# Tuning a minibinder against a DUF2573 protein

The target is a DUF2573 domain-containing protein from Bacillaceae.

Target sequence: MNDQFTEQFDGLIEKYTELLTGENDFELQEKVRYWALYSYIAKSMPALAKHWNATYPEAKQDMIKLIQEIKKLNDDYREQKEKA

Starting binder sequence: SSEELEEELEREFREFVREMAKGIAESLKEGDYEWAKALYFTYEDIKRQYLLAGGRLSEEEIKEEFLRTLREHYQ

In silico complex, binder last:
């Protein structure tokens, strides 16, 4: 990948993060990257995701916390927009 | 074409809905309630994004497919 593609793709992730949560903090964008890729793997290769969860139970718990954090941010953002 | 891309994205989204419901049902049957809840949260977030992006499926159609799939695999 060249620098132009990387910058353009980073912009896509930044925009997606903002549309999902109302925020675009860099740390949050990293969490959204992990969340999005894991979600795709769980959909496209469920046996791999299940095996990974069983192999690394601490990582599974970290993924659960990440999923919970994204859900809360999405809920809070939607609630905020509905009141505005 | 633009229409072909939209049809492919809709098909991918329907598959996502089915796989999430299947994974939730399997997790419930295994007693992994915390993971089942995490999958449900992921499903809800991605459903919201699909609808906000102007996806052609209605929320009612999505929920119907989700629930049908969940019932099929929970038994």
């Amino acid at each position: 990948m060249n620098d132009q593609f990387t910058e353009q793709f980073d912009g896509l992730i930044e925009k997606y993060t903002e549309l999902l949560t109302g925020e675009n903090d860099f740390e949050l964008q990293e969490k959204v990257r992990y969340w999005a890729l894991y979600s795709y793997i769980a959909k496209s290769m469920p046996a791999l995701a299940k095996h990974w969860n069983a192999t690394y139970p601490e990582a599974k718990q970290d993924m659960i916390k990440l999923i919970q954090e994204i859900k809360k941010l999405n809920d809070d953002y939607r609630e905020q927009k509905e009141k505005a | 074409s633009s229409e072909e891309l939209e049809e492919e994205l809709e098909r991918e989204f329907r598959e996502f809905v089915r796989e999430m419901a299947k994974g939730i049902a399997e997790s419930l049957k295994e007693g992994d309630y915390e993971w089942a809840k995490a999958l449900y949260f992921t499903y809800e977030d991605i459903k919201r994004q699909y609808l906000l992006a102007g996806g052609r499926l209605s929320e009612e159609e999505i929920k119907e497919e989700f629930l049908r799939t969940l019932r099929e695999h929970y038994q």

All structures here are computed, and the effect of each change is inferred from those predictions rather than measured.

## The binder's second helix

Step 1 makes D45W in the starting design, our first reference, and basically leaves predicted binding as it was. Binder Asp45 lies against target Trp35, Lys71 and Asn74, near the like-charged Asp75. The tryptophan keeps the Trp35 and Asn74 contacts, reaches target Leu20 and hydrogen-bonds to target Tyr16. But the binder shifts, gaining some contacts and losing others, including the salt bridge from its Glu30 to target Lys50. Gains and losses may cancel, and the change is not kept.

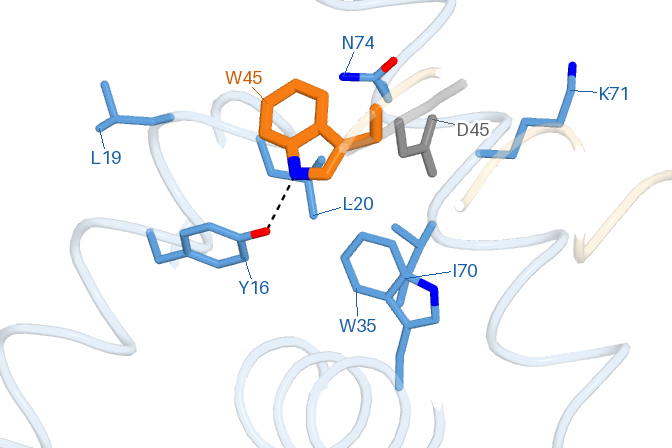
D45W, with the old side chain in gray, the new one in orange, and target residues including Tyr16, Leu20, Trp35 and Asn74 in blue. Dashes in these pictures mark polar contacts in a single prediction; some don't hold up in repeat predictions, and the text doesn't count them.

Step 2 combines F41D and R48E, and predicted affinity stays about the same. Binder position 41 loses target Gln68 but still touches Lys71. Reversing the charge at binder position 48 trades a salt bridge with target Asp75 for one with Arg78, and leaves the new glutamate near Asp75. On this mixed patch, either charge has an unfriendly neighbor. The reference stands.

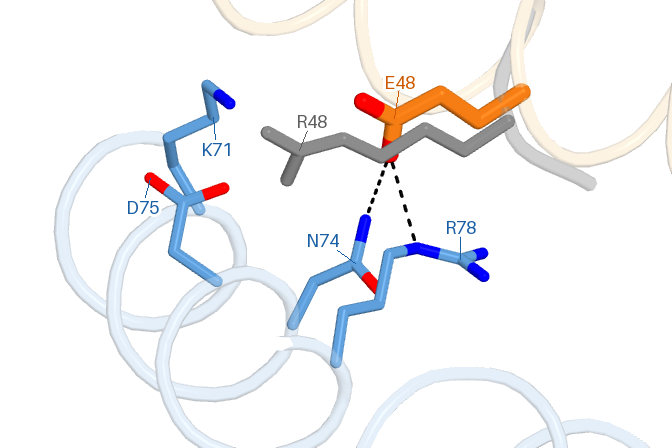
R48E beside target Lys71, Asn74, Asp75 and Arg78.

Step 3 tries I46H, and judged against the reference, the modelled hold is looser. Binder Ile46 rests on target Trp35. Histidine is more polar, but the variant has no reliable placement on the target, so contacts cannot explain the loss. The change is set aside.

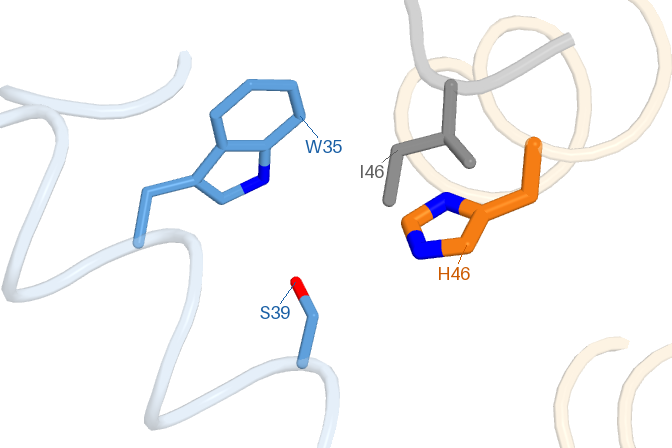
I46H with target Trp35 and Ser39.

Introduced in step 4, A38L is a large setback for predicted binding and is dropped. Binder Ala38 sets its methyl group against target Ile67. With leucine the complex becomes uncertain, perhaps because the helices approach too closely here for a larger side chain.

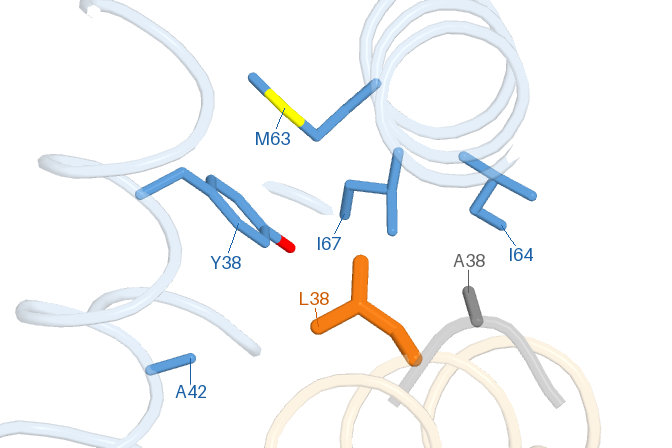
A38L among target Tyr38, Ala42, Met63, Ile64 and Ile67.

What E34S does in step 5 is sharply reduce predicted binding. Binder Glu34 only grazes target Gln61 and Ile64, yet the serine variant finds no convincing fit. Such light contacts do not explain the loss, though serine's lower preference for helices might contribute. Glu34 stays.

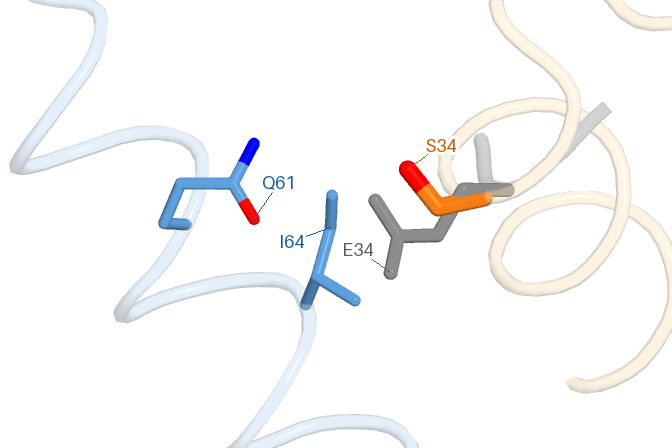
E34S near target Gln61 and Ile64.

## Across both helices, from target Lys43 to Lys71

Step 6 pairs E15W with Q49I, and predicted affinity goes down. On the binder's first helix, Glu15 forms a salt bridge with target Lys43, while on the second, Gln49 touches target Leu20. Tryptophan cannot make that bridge, but with two changes and an uncertain complex, neither can be blamed alone. Both are dropped.

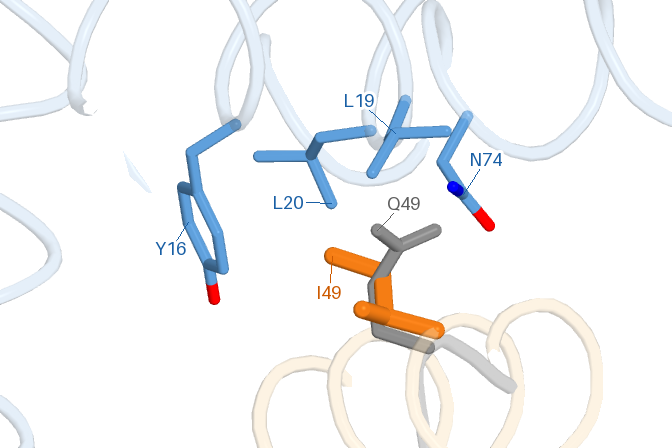
Q49I with target Tyr16, Leu19, Leu20 and Asn74.

Step 7 tests F41D alone, and its predicted hold is firmer than the reference's. Binder Phe41 touches target Gln68 and Lys71, whereas the aspartate touches only Lys71. A negative charge plausibly suits that lysine, although no salt bridge appears. This variant becomes the reference. The comparison with step 2 suggests that R48E cancels the benefit there.

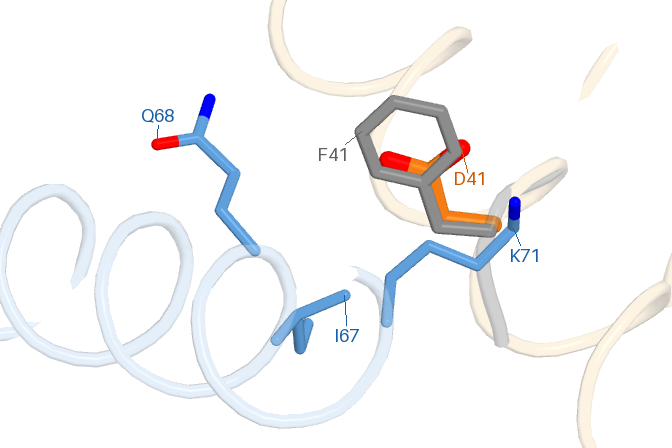
F41D beside target Ile67, Gln68 and Lys71.

Introduced together in step 8, E12A and E15D are a major setback for predicted binding. Binder Glu12 and Glu15 both form salt bridges with target Lys43. Alanine removes one charge, aspartate shortens the other's reach, and the binder's position becomes unclear. Weaker pairing with the lysine is a likely cause, though each change's share is unknown. Neither is kept.

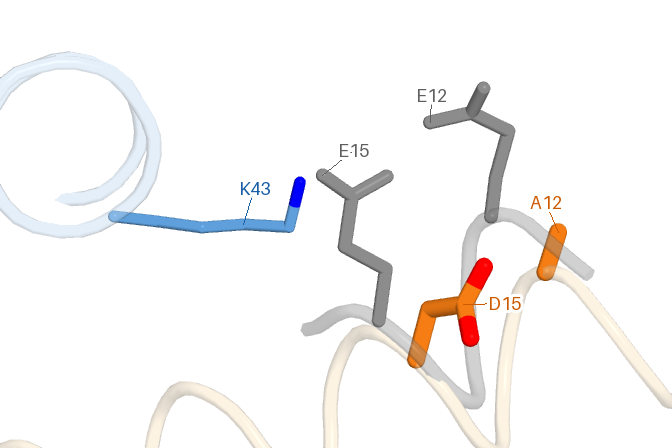
E12A and E15D around target Lys43.

In step 9, what E19W and E30W do is greatly reduce expected binding. On the binder's first helix, Glu19 lies against target Lys43 and Glu30 pairs with target Lys50. The variant gives no trustworthy complex. Lost charge or added bulk at either site could be responsible, and both glutamates stay.

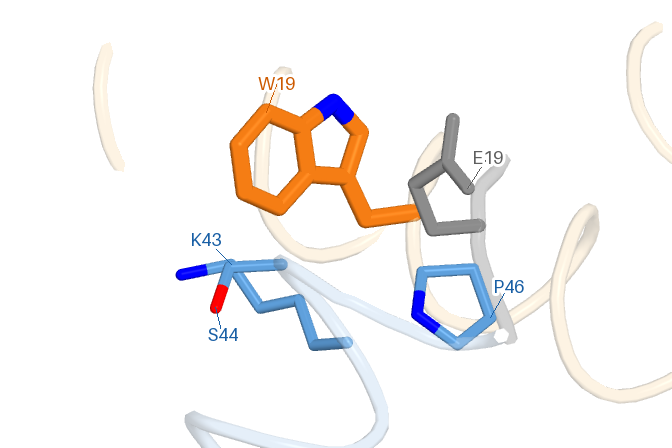
E19W near target Lys43, Ser44 and Pro46.

## Around target Trp35 and Ile67

Step 10 makes Q49E, and predicted affinity is essentially unchanged. The similarly shaped glutamate keeps glutamine's contact with target Leu20 and adds a hydrogen bond to target Asn74. Nearby, target Lys71 gains a salbridge partner in binder Asp45 but loses its packing with binder Glu44. New polar contacts need not bring a net gain, possibly because they replace interactions with water. Gln49 is retained.

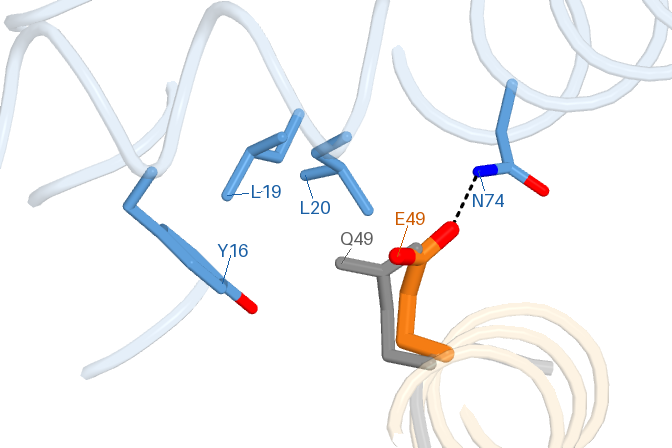
Q49E among target Tyr16, Leu19, Leu20 and Asn74.

Step 11 tries A38W, and against the reference its computed hold is far looser. Where binder Ala38 fits beside target Ile67, the much larger tryptophan yields no dependable arrangement. As with leucine, crowding seems likely, and alanine stays.

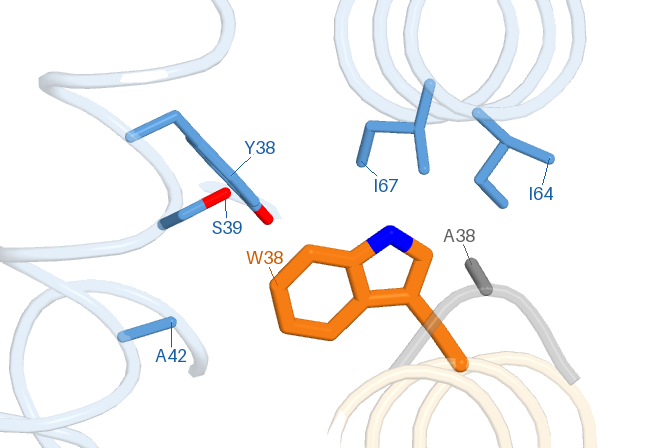
A38W with target Tyr38, Ser39, Ala42, Ile64 and Ile67.

Introduced again in step 12, I46H is a large improvement for predicted binding and enters the reference. The histidine preserves isoleucine's contact with target Trp35 and adds a hydrogen bond to target Ser39, which a hydrocarbon side chain cannot make. That bond may help, but the same change fares worse in step 3, and the two backgrounds differ only by F41D. Histidine's value therefore appears to depend on binder position 41, for reasons the contacts do not reveal.

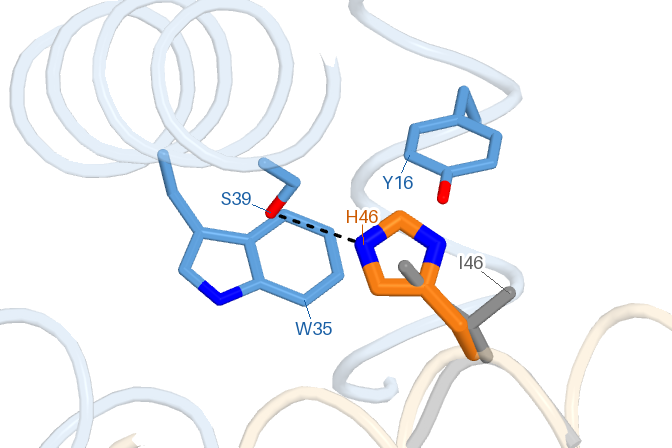
I46H beside target Tyr16, Trp35 and Ser39.

What A38F does in step 13 is cut predicted binding severely, and it is discarded. Binder Ala38's contact with target Ile67 again gives way to an unresolved complex. Leucine, tryptophan and phenylalanine are all hydrophobic and all larger than alanine, which points to space as the limit.

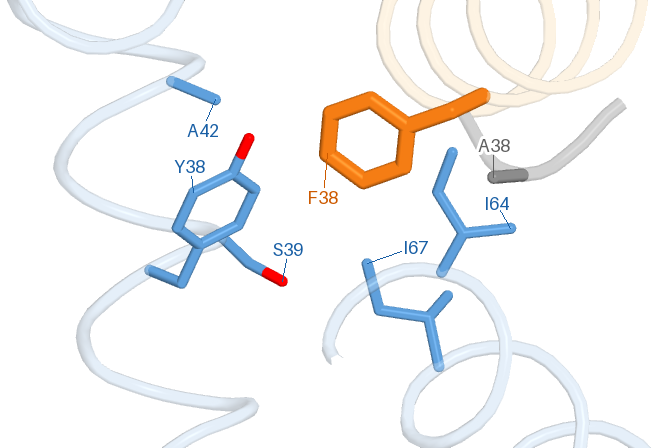
A38F among target Tyr38, Ser39, Ala42, Ile64 and Ile67.

Step 14 makes H46S, and predicted affinity falls steeply. The short serine hardly reaches target Trp35 and loses histidine's hydrogen bond to target Ser39. A new contact between binder Gln49 and target Tyr16 does not make up for this. The position seems to need enough bulk to reach the target, so His46 stays.

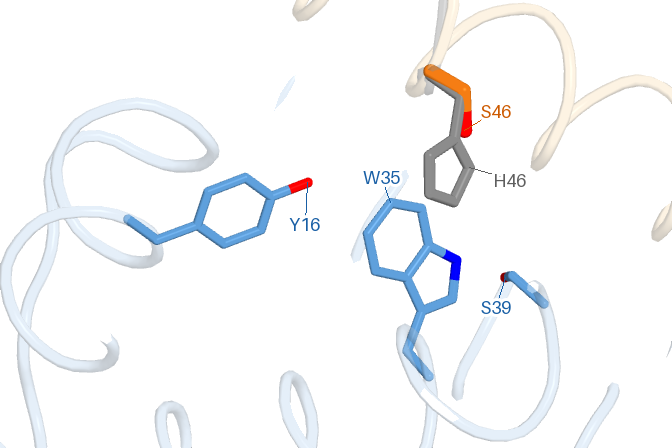
H46S with target Tyr16, Trp35 and Ser39.

## Near target Lys43, Arg78 and Lys60

Step 15 tests E19Y, and the modelled hold is much looser than the reference's. Tyrosine lies against target Lys43 just as binder Glu19 does, so the contact survives while the charge disappears. This suggests that attraction to the lysine matters even without a salt bridge, which also fits step 9. Glu19 is kept.

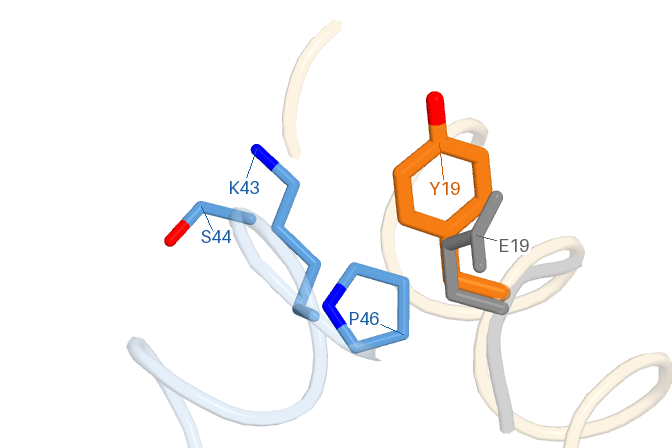
E19Y beside target Lys43, Ser44 and Pro46.

Introduced together in step 16, D45I and L52D improve predicted binding and give a new reference. Binder Ile45 keeps aspartate's contacts with target Trp35 and Lys71 and exchanges Asn74 for the nonpolar Ile70. Farther along the second helix, binder Leu52 only brushes target Leu19 and Lys81, whereas Asp52 forms a salt bridge with target Arg78.

Other contacts adjust too. Binder Thr42 and Gln49 gain hydrogen bonds to target Trp35 and Tyr16, respectively. Binder His46 loses its bond to target Ser39, and binder Glu34 and Trp35 ease away from target Ile64 and Ile67. Both the nonpolar fit and the new charge pair could help, but neither change is tested alone.

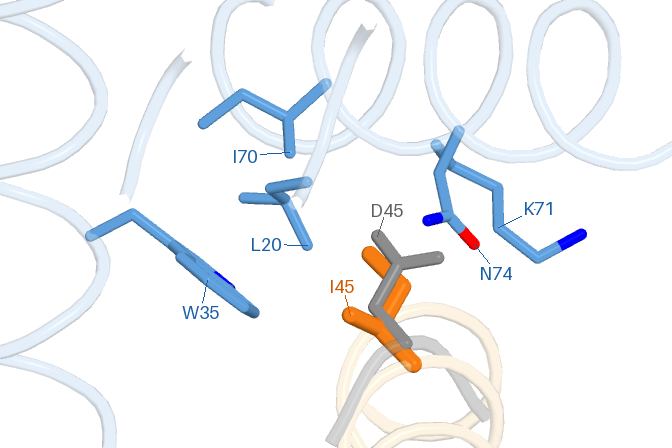
D45I among target Leu20, Trp35, Ile70, Lys71 and Asn74.

In step 17, L9E and D52E basically leave predicted binding where it is. Binder position 9, on the first helix, makes no consistent target contact with either side chain. Binder Glu52 keeps the salt bridge to target Arg78, suggesting that either acid can serve. The reference is unchanged.

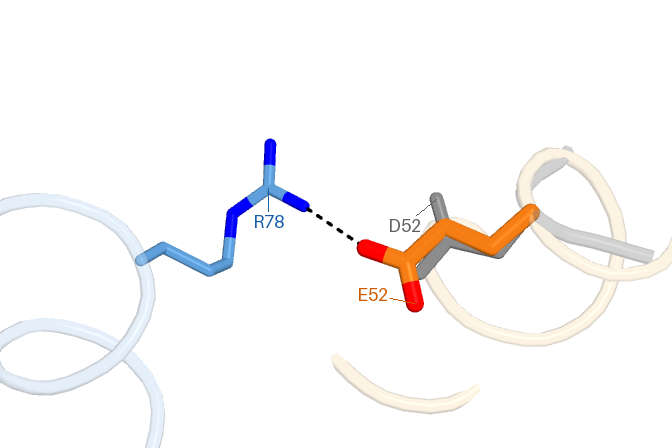
D52E beside target Arg78.

Step 18 makes D32Y, and predicted affinity goes down. Binder Asp32, in the loop between the helices, forms a salt bridge with target Lys60, which tyrosine merely skims. Losing the charge pair probably explains the decline, and Asp32 stays.

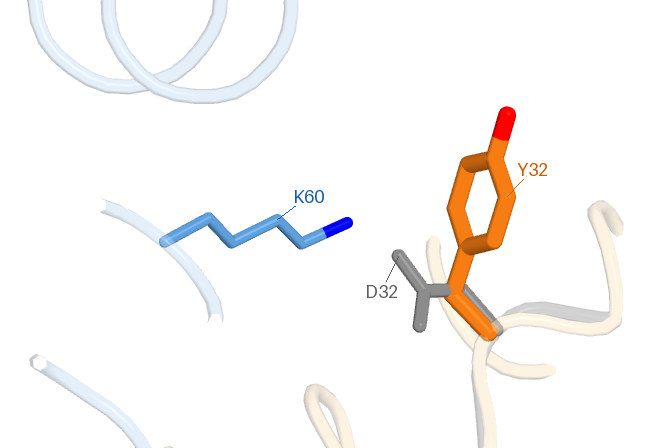
D32Y near target Lys60.

## The whole interface

The best design is the reference from step 16. It carries F41D, D45I, I46H and L52D, has a confidently modelled interface, and is predicted to bind far better than the start.

Final binder sequence: SSEELEEELEREFREFVREMAKGIAESLKEGDYEWAKALYDTYEIHKRQYLDAGGRLSEEEIKEEFLRTLREHYQ

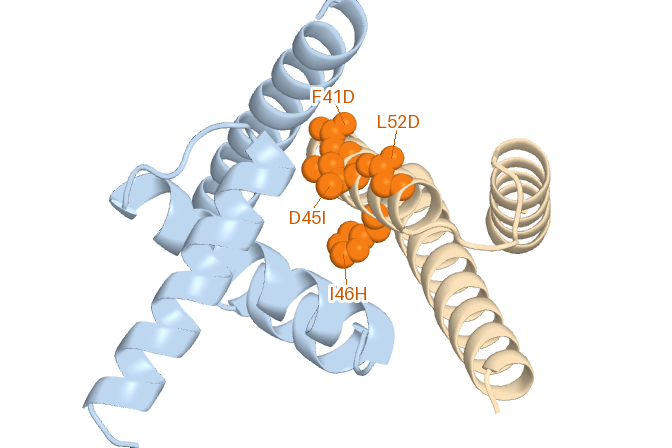
The final complex, with the target in pale blue, the binder in pale orange, and side chains that differ from the start as orange spheres.

The predictions favor a closely fitted second helix on the binder. Small Ala38 sits against target Ile67, while Thr42, Ile45 and His46 gather around target Trp35. Histidine is favored with Asp41 present, and isoleucine is supported only together with an acid at position 52. The binder's own Trp35, never varied, lays its large ring against target Tyr38, Met63 and Ile64.

Around this center, the predictions favor acidic binder residues facing the target's positive charges: Glu12, Glu15 and Glu19 at Lys43, Glu30 at Lys50, Asp32 at Lys60, Asp41 at Lys71, and Asp52 or Glu52 at Arg78. On the binder, they argue against enlarging position 38, placing serine at 34 or 46, reversing the charge of Arg48, and trading the acids of the first helix or loop for aromatic rings.